A minibinder against a fungal glutathione peroxidase

The starting design is a helical minibinder of 68 residues that rests its second and third helices against the target, a fungal glutathione peroxidase.

Target sequence: MFSYIQTSLFSRTSPTLFSWFTTTASSSTPSQAQLISMAAKDIVEKAISENKIAIFSKSWCPYCKKAKTLLSQEYDAQTVVFELDEREDGGAIQNYLLERDGQRTVPNIFIGQKHIGGCDDVFTKHKKGEIAALLK

Starting binder sequence: MIELIKRLYRRLRPSRRVSPRARRAFYELFYRIYFYLGGGYDPEFTEEMQEDMQEVEEEERAYRAAAQ

Backbone model:
């Protein structure tokens, strides 16, 4: 520990102030991983809030293509599509979506700011005629 | 037939010694077969295949990040 007078330093400075004193890098600042995660949250929440349909997708996935085709053919609504396999931040976005709604798979689809789910969930709501109400 | 496709996928799954491009081609082929056979209602196997593909995607991202 230290041979110095502990009481004067710790009474005013507390252990947290002394920890910055002993390191060149602050561990109290957000890490690079935290900044990447915060940016992913902003991207996802903005996409969901600003668009009637938001589809988080991967370009190789046939279920993603099936869902995109259904929604584009049946509904004329403002849609955003994120191909997570083609983005450098795609893993961060996918991790945020897992934490947000518990879904790790693609397609991950939002309609009317509500989490709908995957391809089968969208087809089920379409067959029930429930998607039009979600679009207002 | 779906159970046979699952067994074949697990038996033939390439090791990490195989190039990322070859592994991607394997995963995409089996995913398309699984899709065309109507297997999209097995969430456990669907997640398994997507996790394998995600491993390739993260490897490719790491390569690009290291090359910058």
């Amino acid at each position: 520990m230290f041979s110095y007078i502990q009481t004067s330093l710790f009474s005013r400075t507390s252990p947290t102030l002394f920890s910055w004193f002993t390191t060149t890098a602050s561990s109290s600042t957000p890490s690079q991983a935290q900044l990447i995660s915060m940016a992913a949250k902003d991207i996802v929440e903005k996409a969901i809030s600003e668009n009637k349909i938001a589809i988080f997708s991967k370009s190789w996935c046939p279920y993603c293509k099936k869902a995109k085709t259904l929604l584009s053919q049946e509904y004329d609504a403002q849609t955003v599509v994120f191909e997570l396999d083609e983005r450098e931040d795609g893993g961060a976005i996918q991790n945020y979506l897992l934490e947000r709604d518990g879904q790790r798979t693609v397609p991950n689809i939002f309609i009317g700011q509500k989490h709908i789910g995957g391809c089968d969930d969208v087809f089920t709501k379409h067959k029930k005629g429930e998607i039009a109400a979600l679009l207002k | 037939m779906i159970e046979l496709i699952k067994r074949l996928y697990r038996r033939l799954r390439p090791s990490r010694r195989v190039s990322p491009r070859a592994r991607r081609a394997f995963y995409e082929l089996f995913y398309r077969i699984y899709f065309y056979l109507g297997g999209g209602y097995d969430p456990e196997f669907t997640e398994e295949m997507q996790e394998d593909m995600q491993e390739v995607e993260e490897e490719e991202r790491a390569y690009r990040a290291a090359a910058q």

From binder helix 2, Glu28, Tyr31 and Phe35 cover a largely nonpolar patch formed by the target's Trp60, Pro62 and Tyr63. From helix 3, Met53 and Glu57 also meet the target's Trp60, while a run of polar side chains extends from Glu47 and Glu51, beside the target's Arg104, to Arg64, beside the target's Glu88.

Structures and outcomes alike are computed predictions, with nothing measured in an experiment. Each round makes one edit to the binder, starting from the best design so far, and is judged against that design.

1. If R64S is introduced, the predicted verdict for binding is impairment. The binder's Arg64, near the end of helix 3, forms a salt bridge with the target's Glu88. Serine has neither the reach nor the charge to do the same, which may explain why the variant cannot be placed reliably on the target.

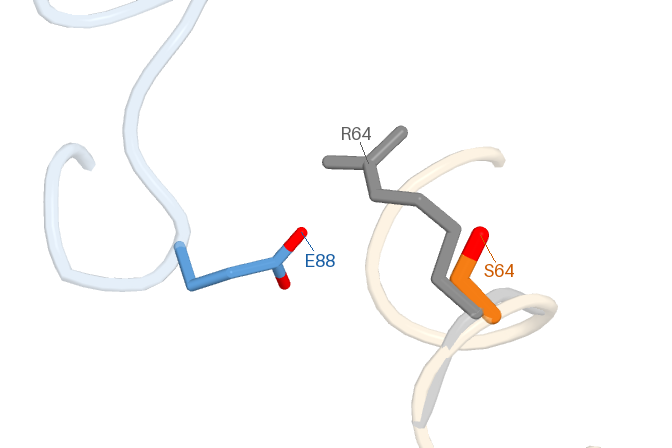
R64S near the target's Glu88, with the variant laid onto the earlier pose, the old side chain gray, the new one orange and the target's residues blue. The close-ups each come from a single predicted structure, whose polar contacts are dashed; some don't hold up in repeat predictions, and the text doesn't count them.

2. The E58Y variant shows poorer predicted binding. The binder's Glu58, on helix 3, only grazes the target's Gly91, so there is little direct contact to lose. A bulky ring may be hard to accommodate here, but the variant's placement is too uncertain to show that.

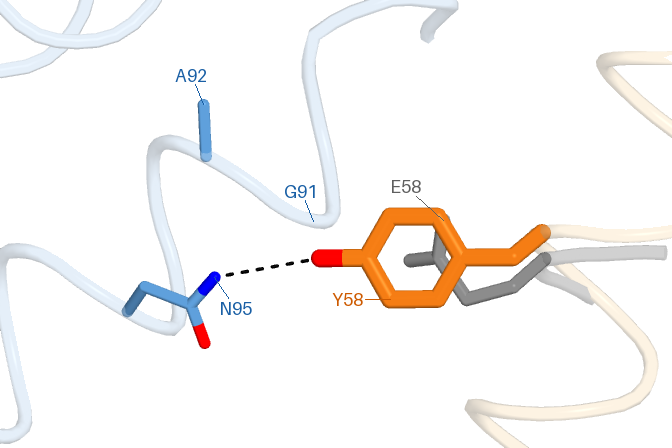
E58Y with the target's Gly91, Ala92 and Asn95.

3. It seems from the prediction that the R24L variant binds less strongly than the best design so far. Arg24, on binder helix 2, makes only glancing contact with the target's Trp60. Leucine removes a positive charge and leaves no dependable model of the complex, a result that so faint a contact does not explain.

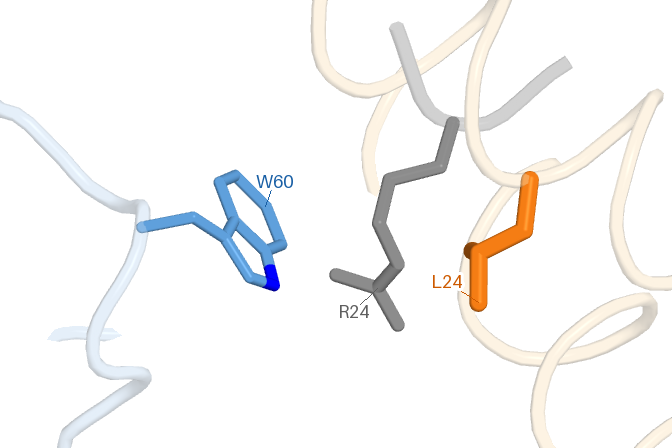
R24L beside the target's Trp60.

4. With Q50I introduced, the computed affinity falls sharply. Gln50, on binder helix 3, lies against the target's Thr105 and hydrogen-bonds to the backbone of its Val106. An isoleucine side chain cannot make that bond, and the variant finds no convincing position on the target. The amide probably acts as an anchor, satisfying a backbone group that would otherwise lack a partner.

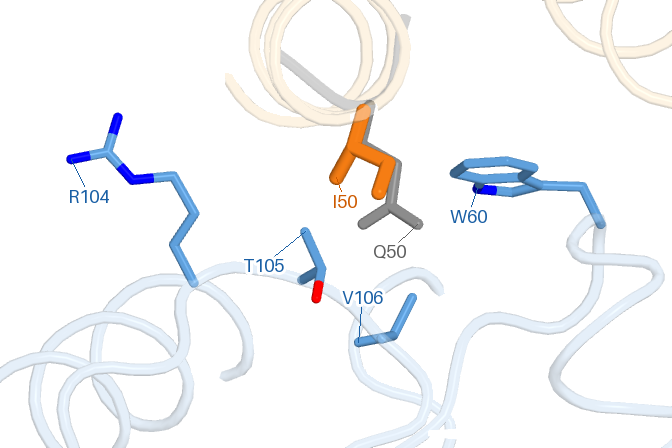
Q50I laid onto the earlier pose, with the target's Trp60, Arg104, Thr105 and Val106.

5. The E47I variant is expected to bind about as well as the best design so far. Glu47, on binder helix 3, rests against the target's Arg104 and Thr105, and isoleucine keeps only the Thr105 contact. The negative charge therefore appears dispensable here. With nothing gained, the edit is not carried forward.

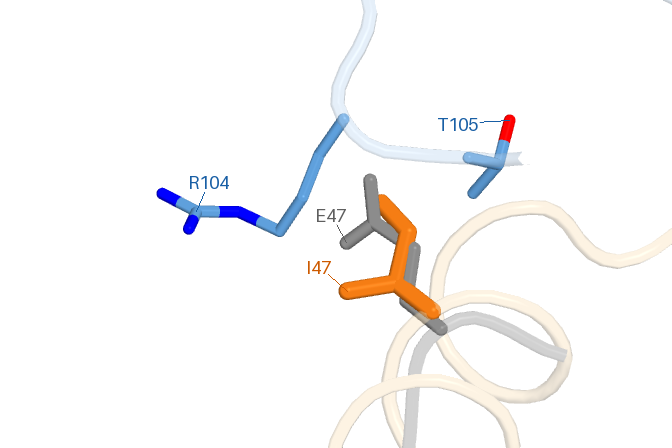
E47I with the target's Arg104 and Thr105.

6. If Y31K is introduced, the prediction is a severe impairment of binding. The ring of Tyr31, on binder helix 2, nestles among the target's Trp60, Pro62 and Tyr63. With lysine, no trustworthy arrangement emerges. A flexible, charged chain is probably a poor substitute for a flat ring in these nonpolar surroundings.

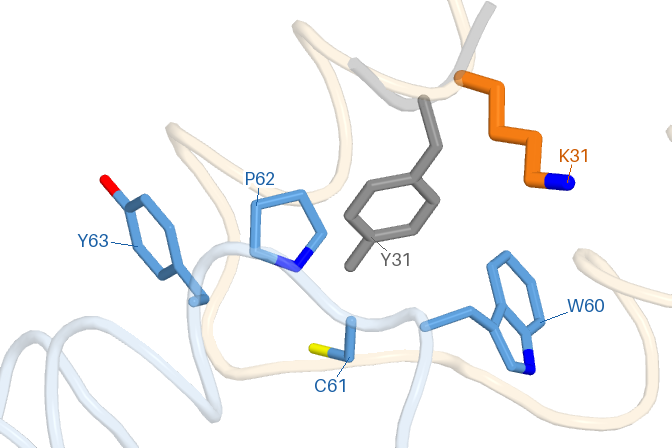
Y31K among the target's Trp60, Cys61, Pro62 and Tyr63.

7. The Q54N variant shows better predicted binding. Gln54, on binder helix 3, only brushes the target's Lys58 and Gln94, whereas asparagine hydrogen-bonds to that lysine. Shortening the side chain by one carbon seems to put the same amide where it can be used, with less flexibility to give up on binding. Q54N is carried forward.

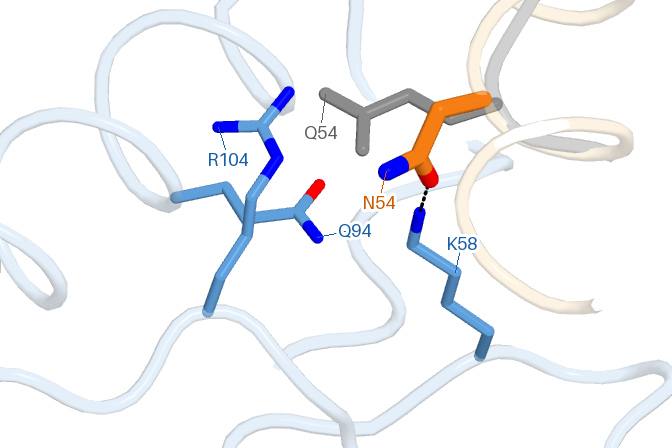
Q54N with the target's Lys58, Gln94 and Arg104.

8. With E51W introduced, the modelled affinity falls. Glu51, on binder helix 3, both lies against the target's Arg104 and forms a salt bridge with it. Tryptophan keeps the contact but loses the charge pairing. Aromatic rings often stack well on arginine, yet here the carboxylate appears to be the better partner.

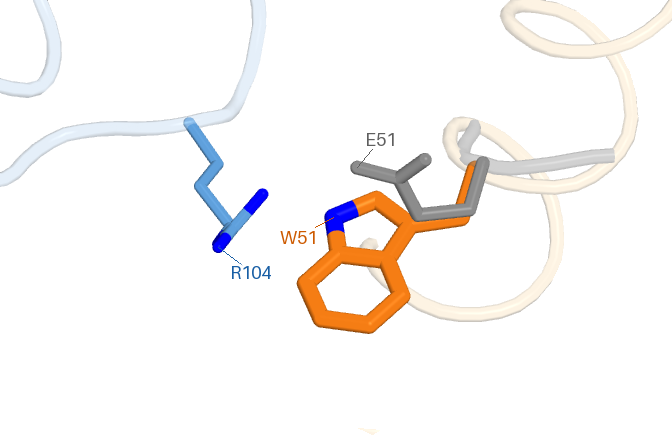
E51W beside the target's Arg104.

9. The F35D variant is predicted to bind less tightly than the best design so far. Phe35, on binder helix 2, spans the target's Pro62, Tyr63 and Lys66. Aspartate still touches the proline and gains a salt bridge to the lysine, but lets go of the tyrosine. The new charge pair apparently cannot repay the loss of a broad nonpolar surface.

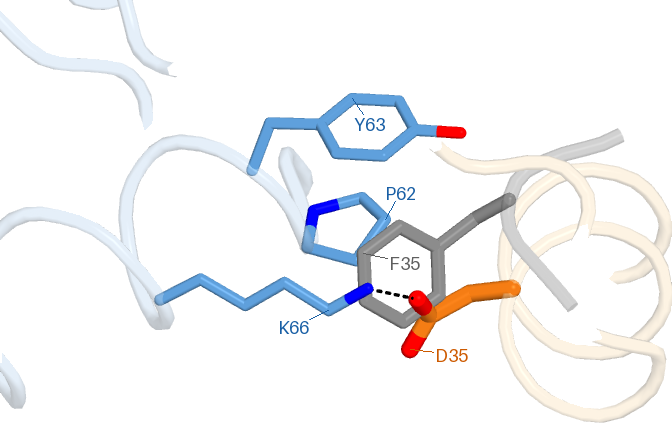
F35D with the target's Pro62, Tyr63 and Lys66.

10. If R64E is introduced, binding is predicted to suffer. In the best design so far, the binder's Arg64 holds no lasting contact with the target, and neither does its replacement. Elsewhere, the backbone of the binder's Gly39 gains a hydrogen bond to the target's Tyr63, and the binder's Tyr41 meets the target's Asp120. These contacts do not explain the decline, though repulsion from the target's nearby Glu88 might.

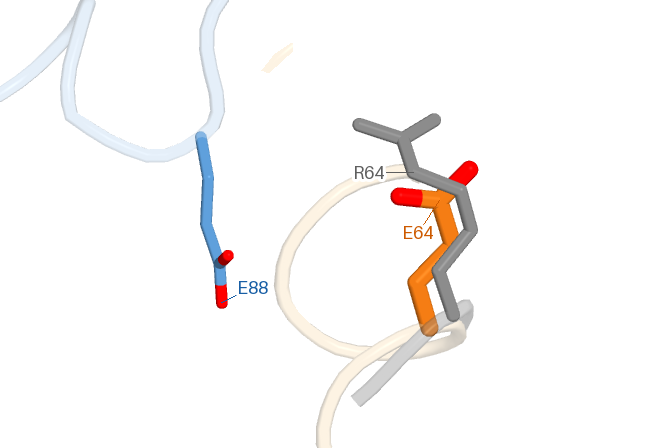
R64E near the target's Glu88.

11. The R61D variant shows much poorer computed binding. Arg61, on binder helix 3, hydrogen-bonds to the target's backbone at Leu84 and Arg87 and lies over its Gly90. Aspartate is short and negative, so it probably cannot reach or satisfy those backbone groups. The variant has no well-defined placement.

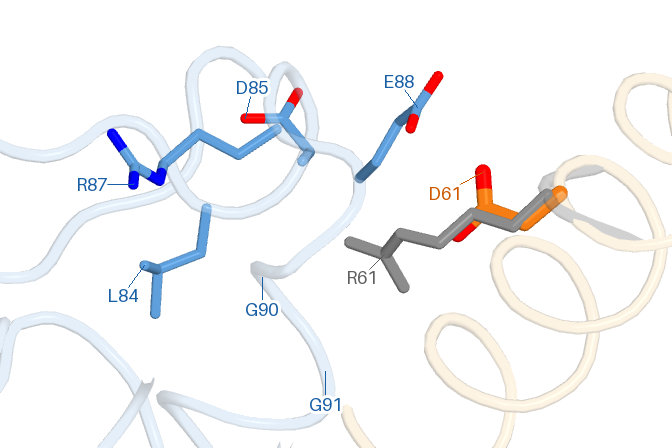
R61D with the target's Leu84, Asp85, Arg87, Glu88, Gly90 and Gly91.

12. In the prediction, the F35S variant seems to bind less strongly than the best design so far. Serine at binder position 35 still touches the target's Pro62 and Tyr63 but no longer reaches its Lys66. Together with the aspartate result, this suggests that a small polar side chain covers too little of the patch.

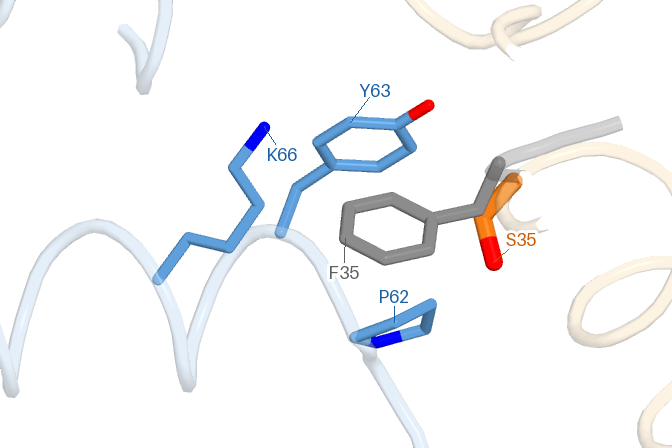
F35S with the target's Pro62, Tyr63 and Lys66.

13. With Y34E introduced, the predicted affinity rises greatly. Tyr34, on binder helix 2, hardly meets the target's Tyr63, whereas glutamate lies against it and forms a hydrogen bond. The neighbouring binder loop changes its contacts too: Gly40 gives up its backbone hydrogen bond to that tyrosine, and Tyr41 settles against the target's Tyr63 and Asp120. The gain may come from the new bond, the loop contacts or both. Y34E is carried forward alongside Q54N.

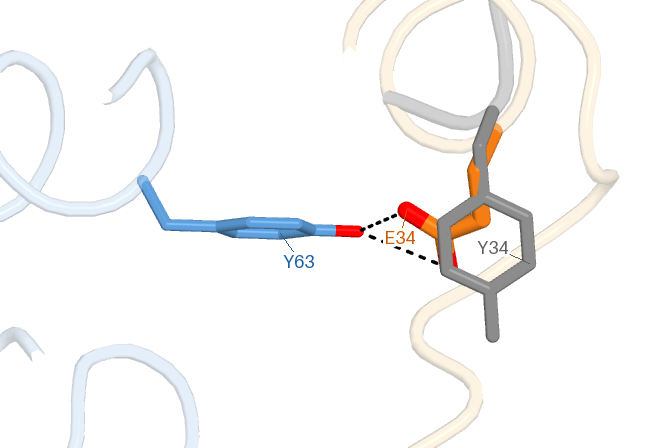
Y34E beside the target's Tyr63.

14. The R61N variant is expected to bind far less tightly than the best design so far. Asparagine at binder position 61 keeps none of arginine's contacts with the target's Leu84, Arg87 and Gly90. Since a neutral replacement is also very costly, aspartate's negative charge is unlikely to be the whole story in round 11. Arginine's long reach and positively charged, hydrogen-donating tip are probably what both lack.

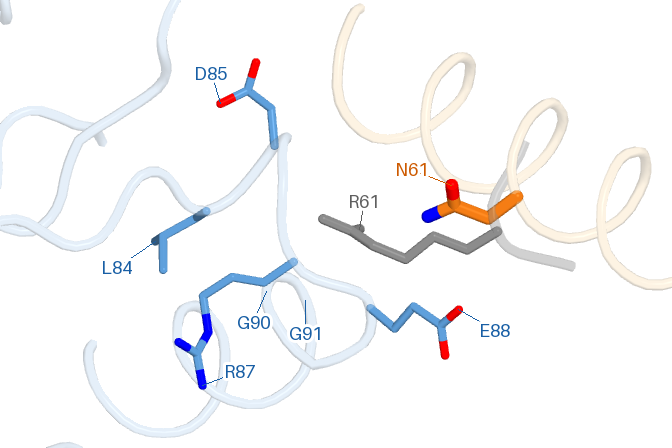
R61N with the target's Leu84, Asp85, Arg87, Glu88, Gly90 and Gly91.

15. If F35Y is introduced, the computed verdict for binding is essentially no change. Tyrosine at binder position 35 covers the target's Pro62, Tyr63 and Lys66 just as phenylalanine does. The ring seems to be what counts, with the hydroxyl merely tolerated. The binder keeps Phe35.

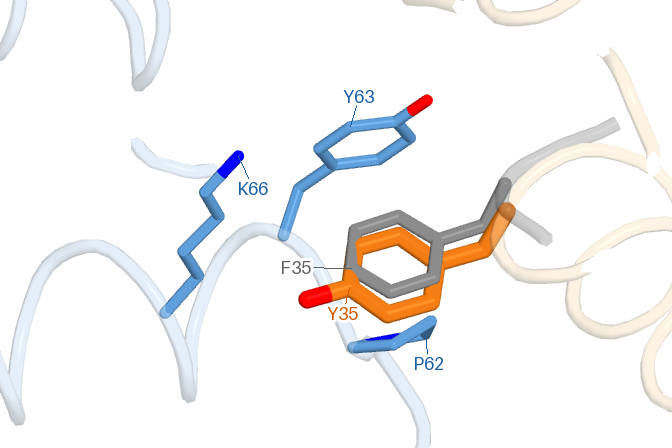
F35Y with the target's Pro62, Tyr63 and Lys66.

16. The M53L variant shows poorer modelled binding. Met53, on binder helix 3, sits against the target's Trp60, and so does leucine, so the contacts alone do not explain the difference. Methionine's flexible, unbranched chain may follow the indole surface more closely.

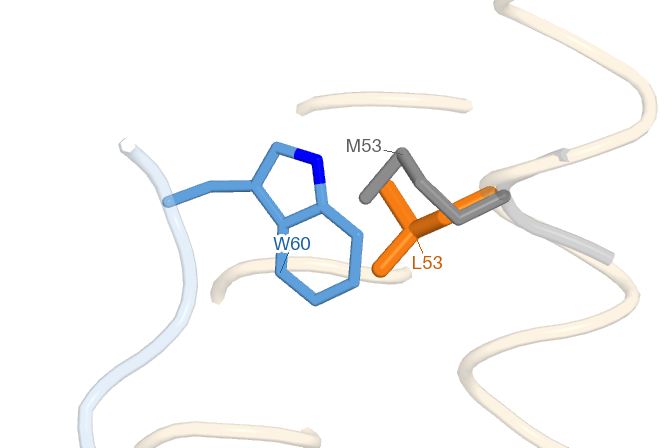
M53L beside the target's Trp60.

17. It seems from the prediction that the Y31F variant binds more strongly than the best design so far. The binder's Tyr31 now touches the target's Trp60, Cys61, Pro62 and Tyr63, and phenylalanine retains only Trp60 and Pro62, so added contact is not the reason. Removing the hydroxyl may spare the cost of taking a polar group out of water, while preserving the ring that lysine lacks. Y31F is carried forward with Y34E and Q54N.

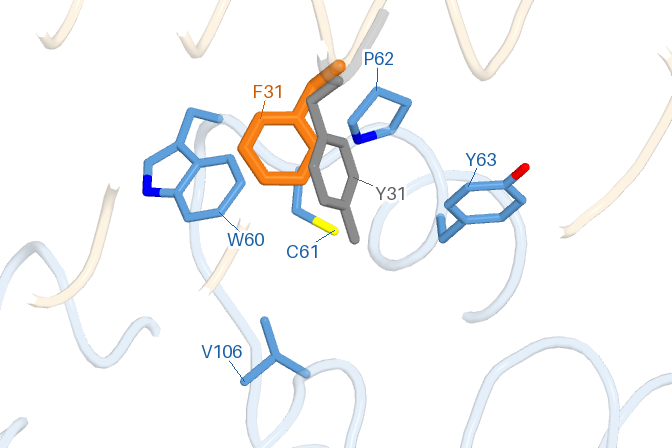
Y31F among the target's Trp60, Cys61, Pro62, Tyr63 and Val106.

18. With E58D introduced, the computed affinity holds about steady. The binder's Glu58 just skims the target's Gly91, and the shorter aspartate makes no persistent contact. That touch appears unimportant, which suggests that tyrosine's cost in round 2 comes from its bulk or the lost charge. The edit is not kept.

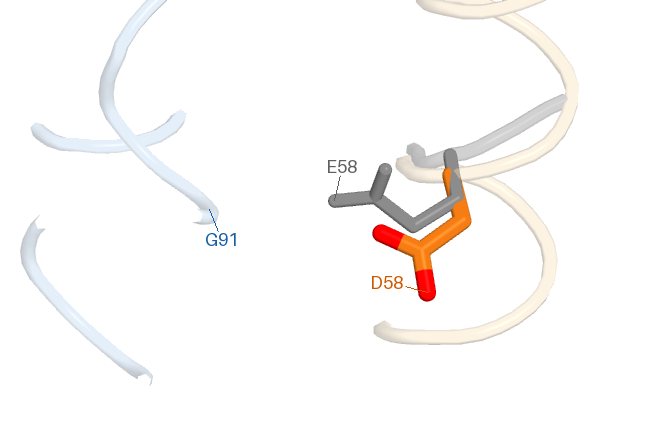
E58D near the target's Gly91.

19. The R24W variant is predicted to bind less tightly than the best design so far. Tryptophan at binder position 24 rests on the target's Trp60, which arginine scarcely reaches, and the binder's Phe31 picks up the target's Cys61 and Tyr63. However, the binder's Glu28 loses its own contact with the target's Trp60. Because leucine also fares worse here, arginine may contribute indirectly, perhaps by steadying helix 2 through its charge.

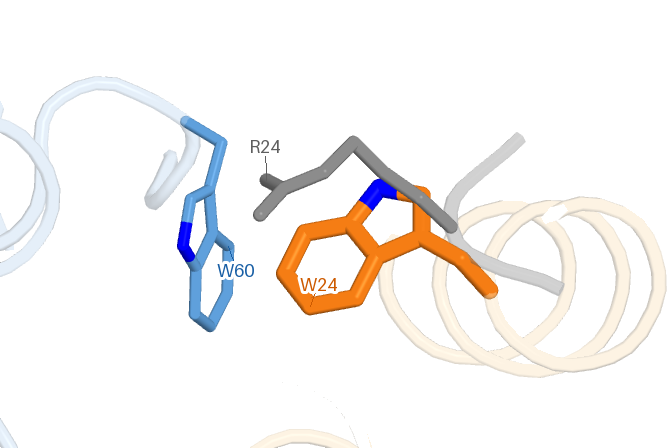
R24W beside the target's Trp60.

The best design overall is Y31F/Y34E/Q54N. It is predicted to bind far better than the starting design, and its interface is modelled with confidence.

Final binder sequence: MIELIKRLYRRLRPSRRVSPRARRAFYELFFRIEFYLGGGYDPEFTEEMQEDMNEVEEEERAYRAAAQ

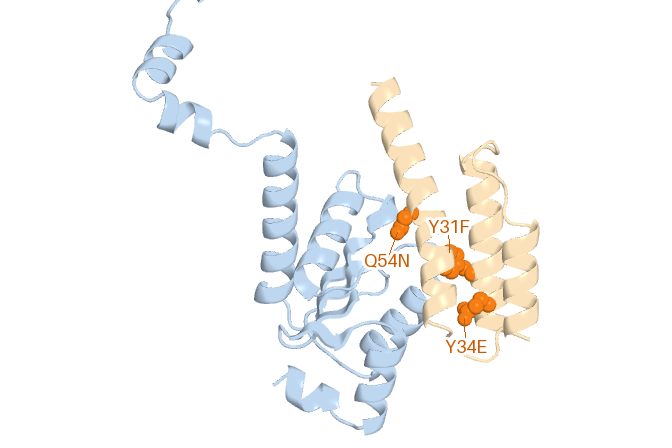
The whole final complex, with the target pale blue, the binder pale orange and the side chains changed by Y31F/Y34E/Q54N as orange spheres.

On binder helix 2, the predictions favor aromatic rings over the target's Trp60, Pro62 and Tyr63: phenylalanine at position 31, and phenylalanine or tyrosine at 35. Beside them, they favor glutamate at 34, which hydrogen-bonds to the target's Tyr63 while the binder's Tyr41 rests against the same residue.

On helix 3, they favor methionine over leucine at 53, against the target's Trp60, and otherwise polar side chains of suitable length. The binder's Gln50 and Arg61, which both bond to the target's backbone, appear especially important. Asparagine at 54 suits the target's Lys58, glutamate at 51 its Arg104, and arginine at 64 the area around its Glu88. The binder's Glu57 also engages the target's Lys58 and Trp60, though no edit tests it. Binder positions 47 and 58 tolerate isoleucine and aspartate respectively, without benefit.

The predictions argue most strongly against removing the binder's backbone-binding side chains at 50 and 61, or replacing the ring at 31 with lysine. They also disfavor small polar residues at 35, serine or glutamate at 64, and trading the charged residues at 24, 51 or 58 for bulky, less polar ones, even where the swap brings new contact with the target.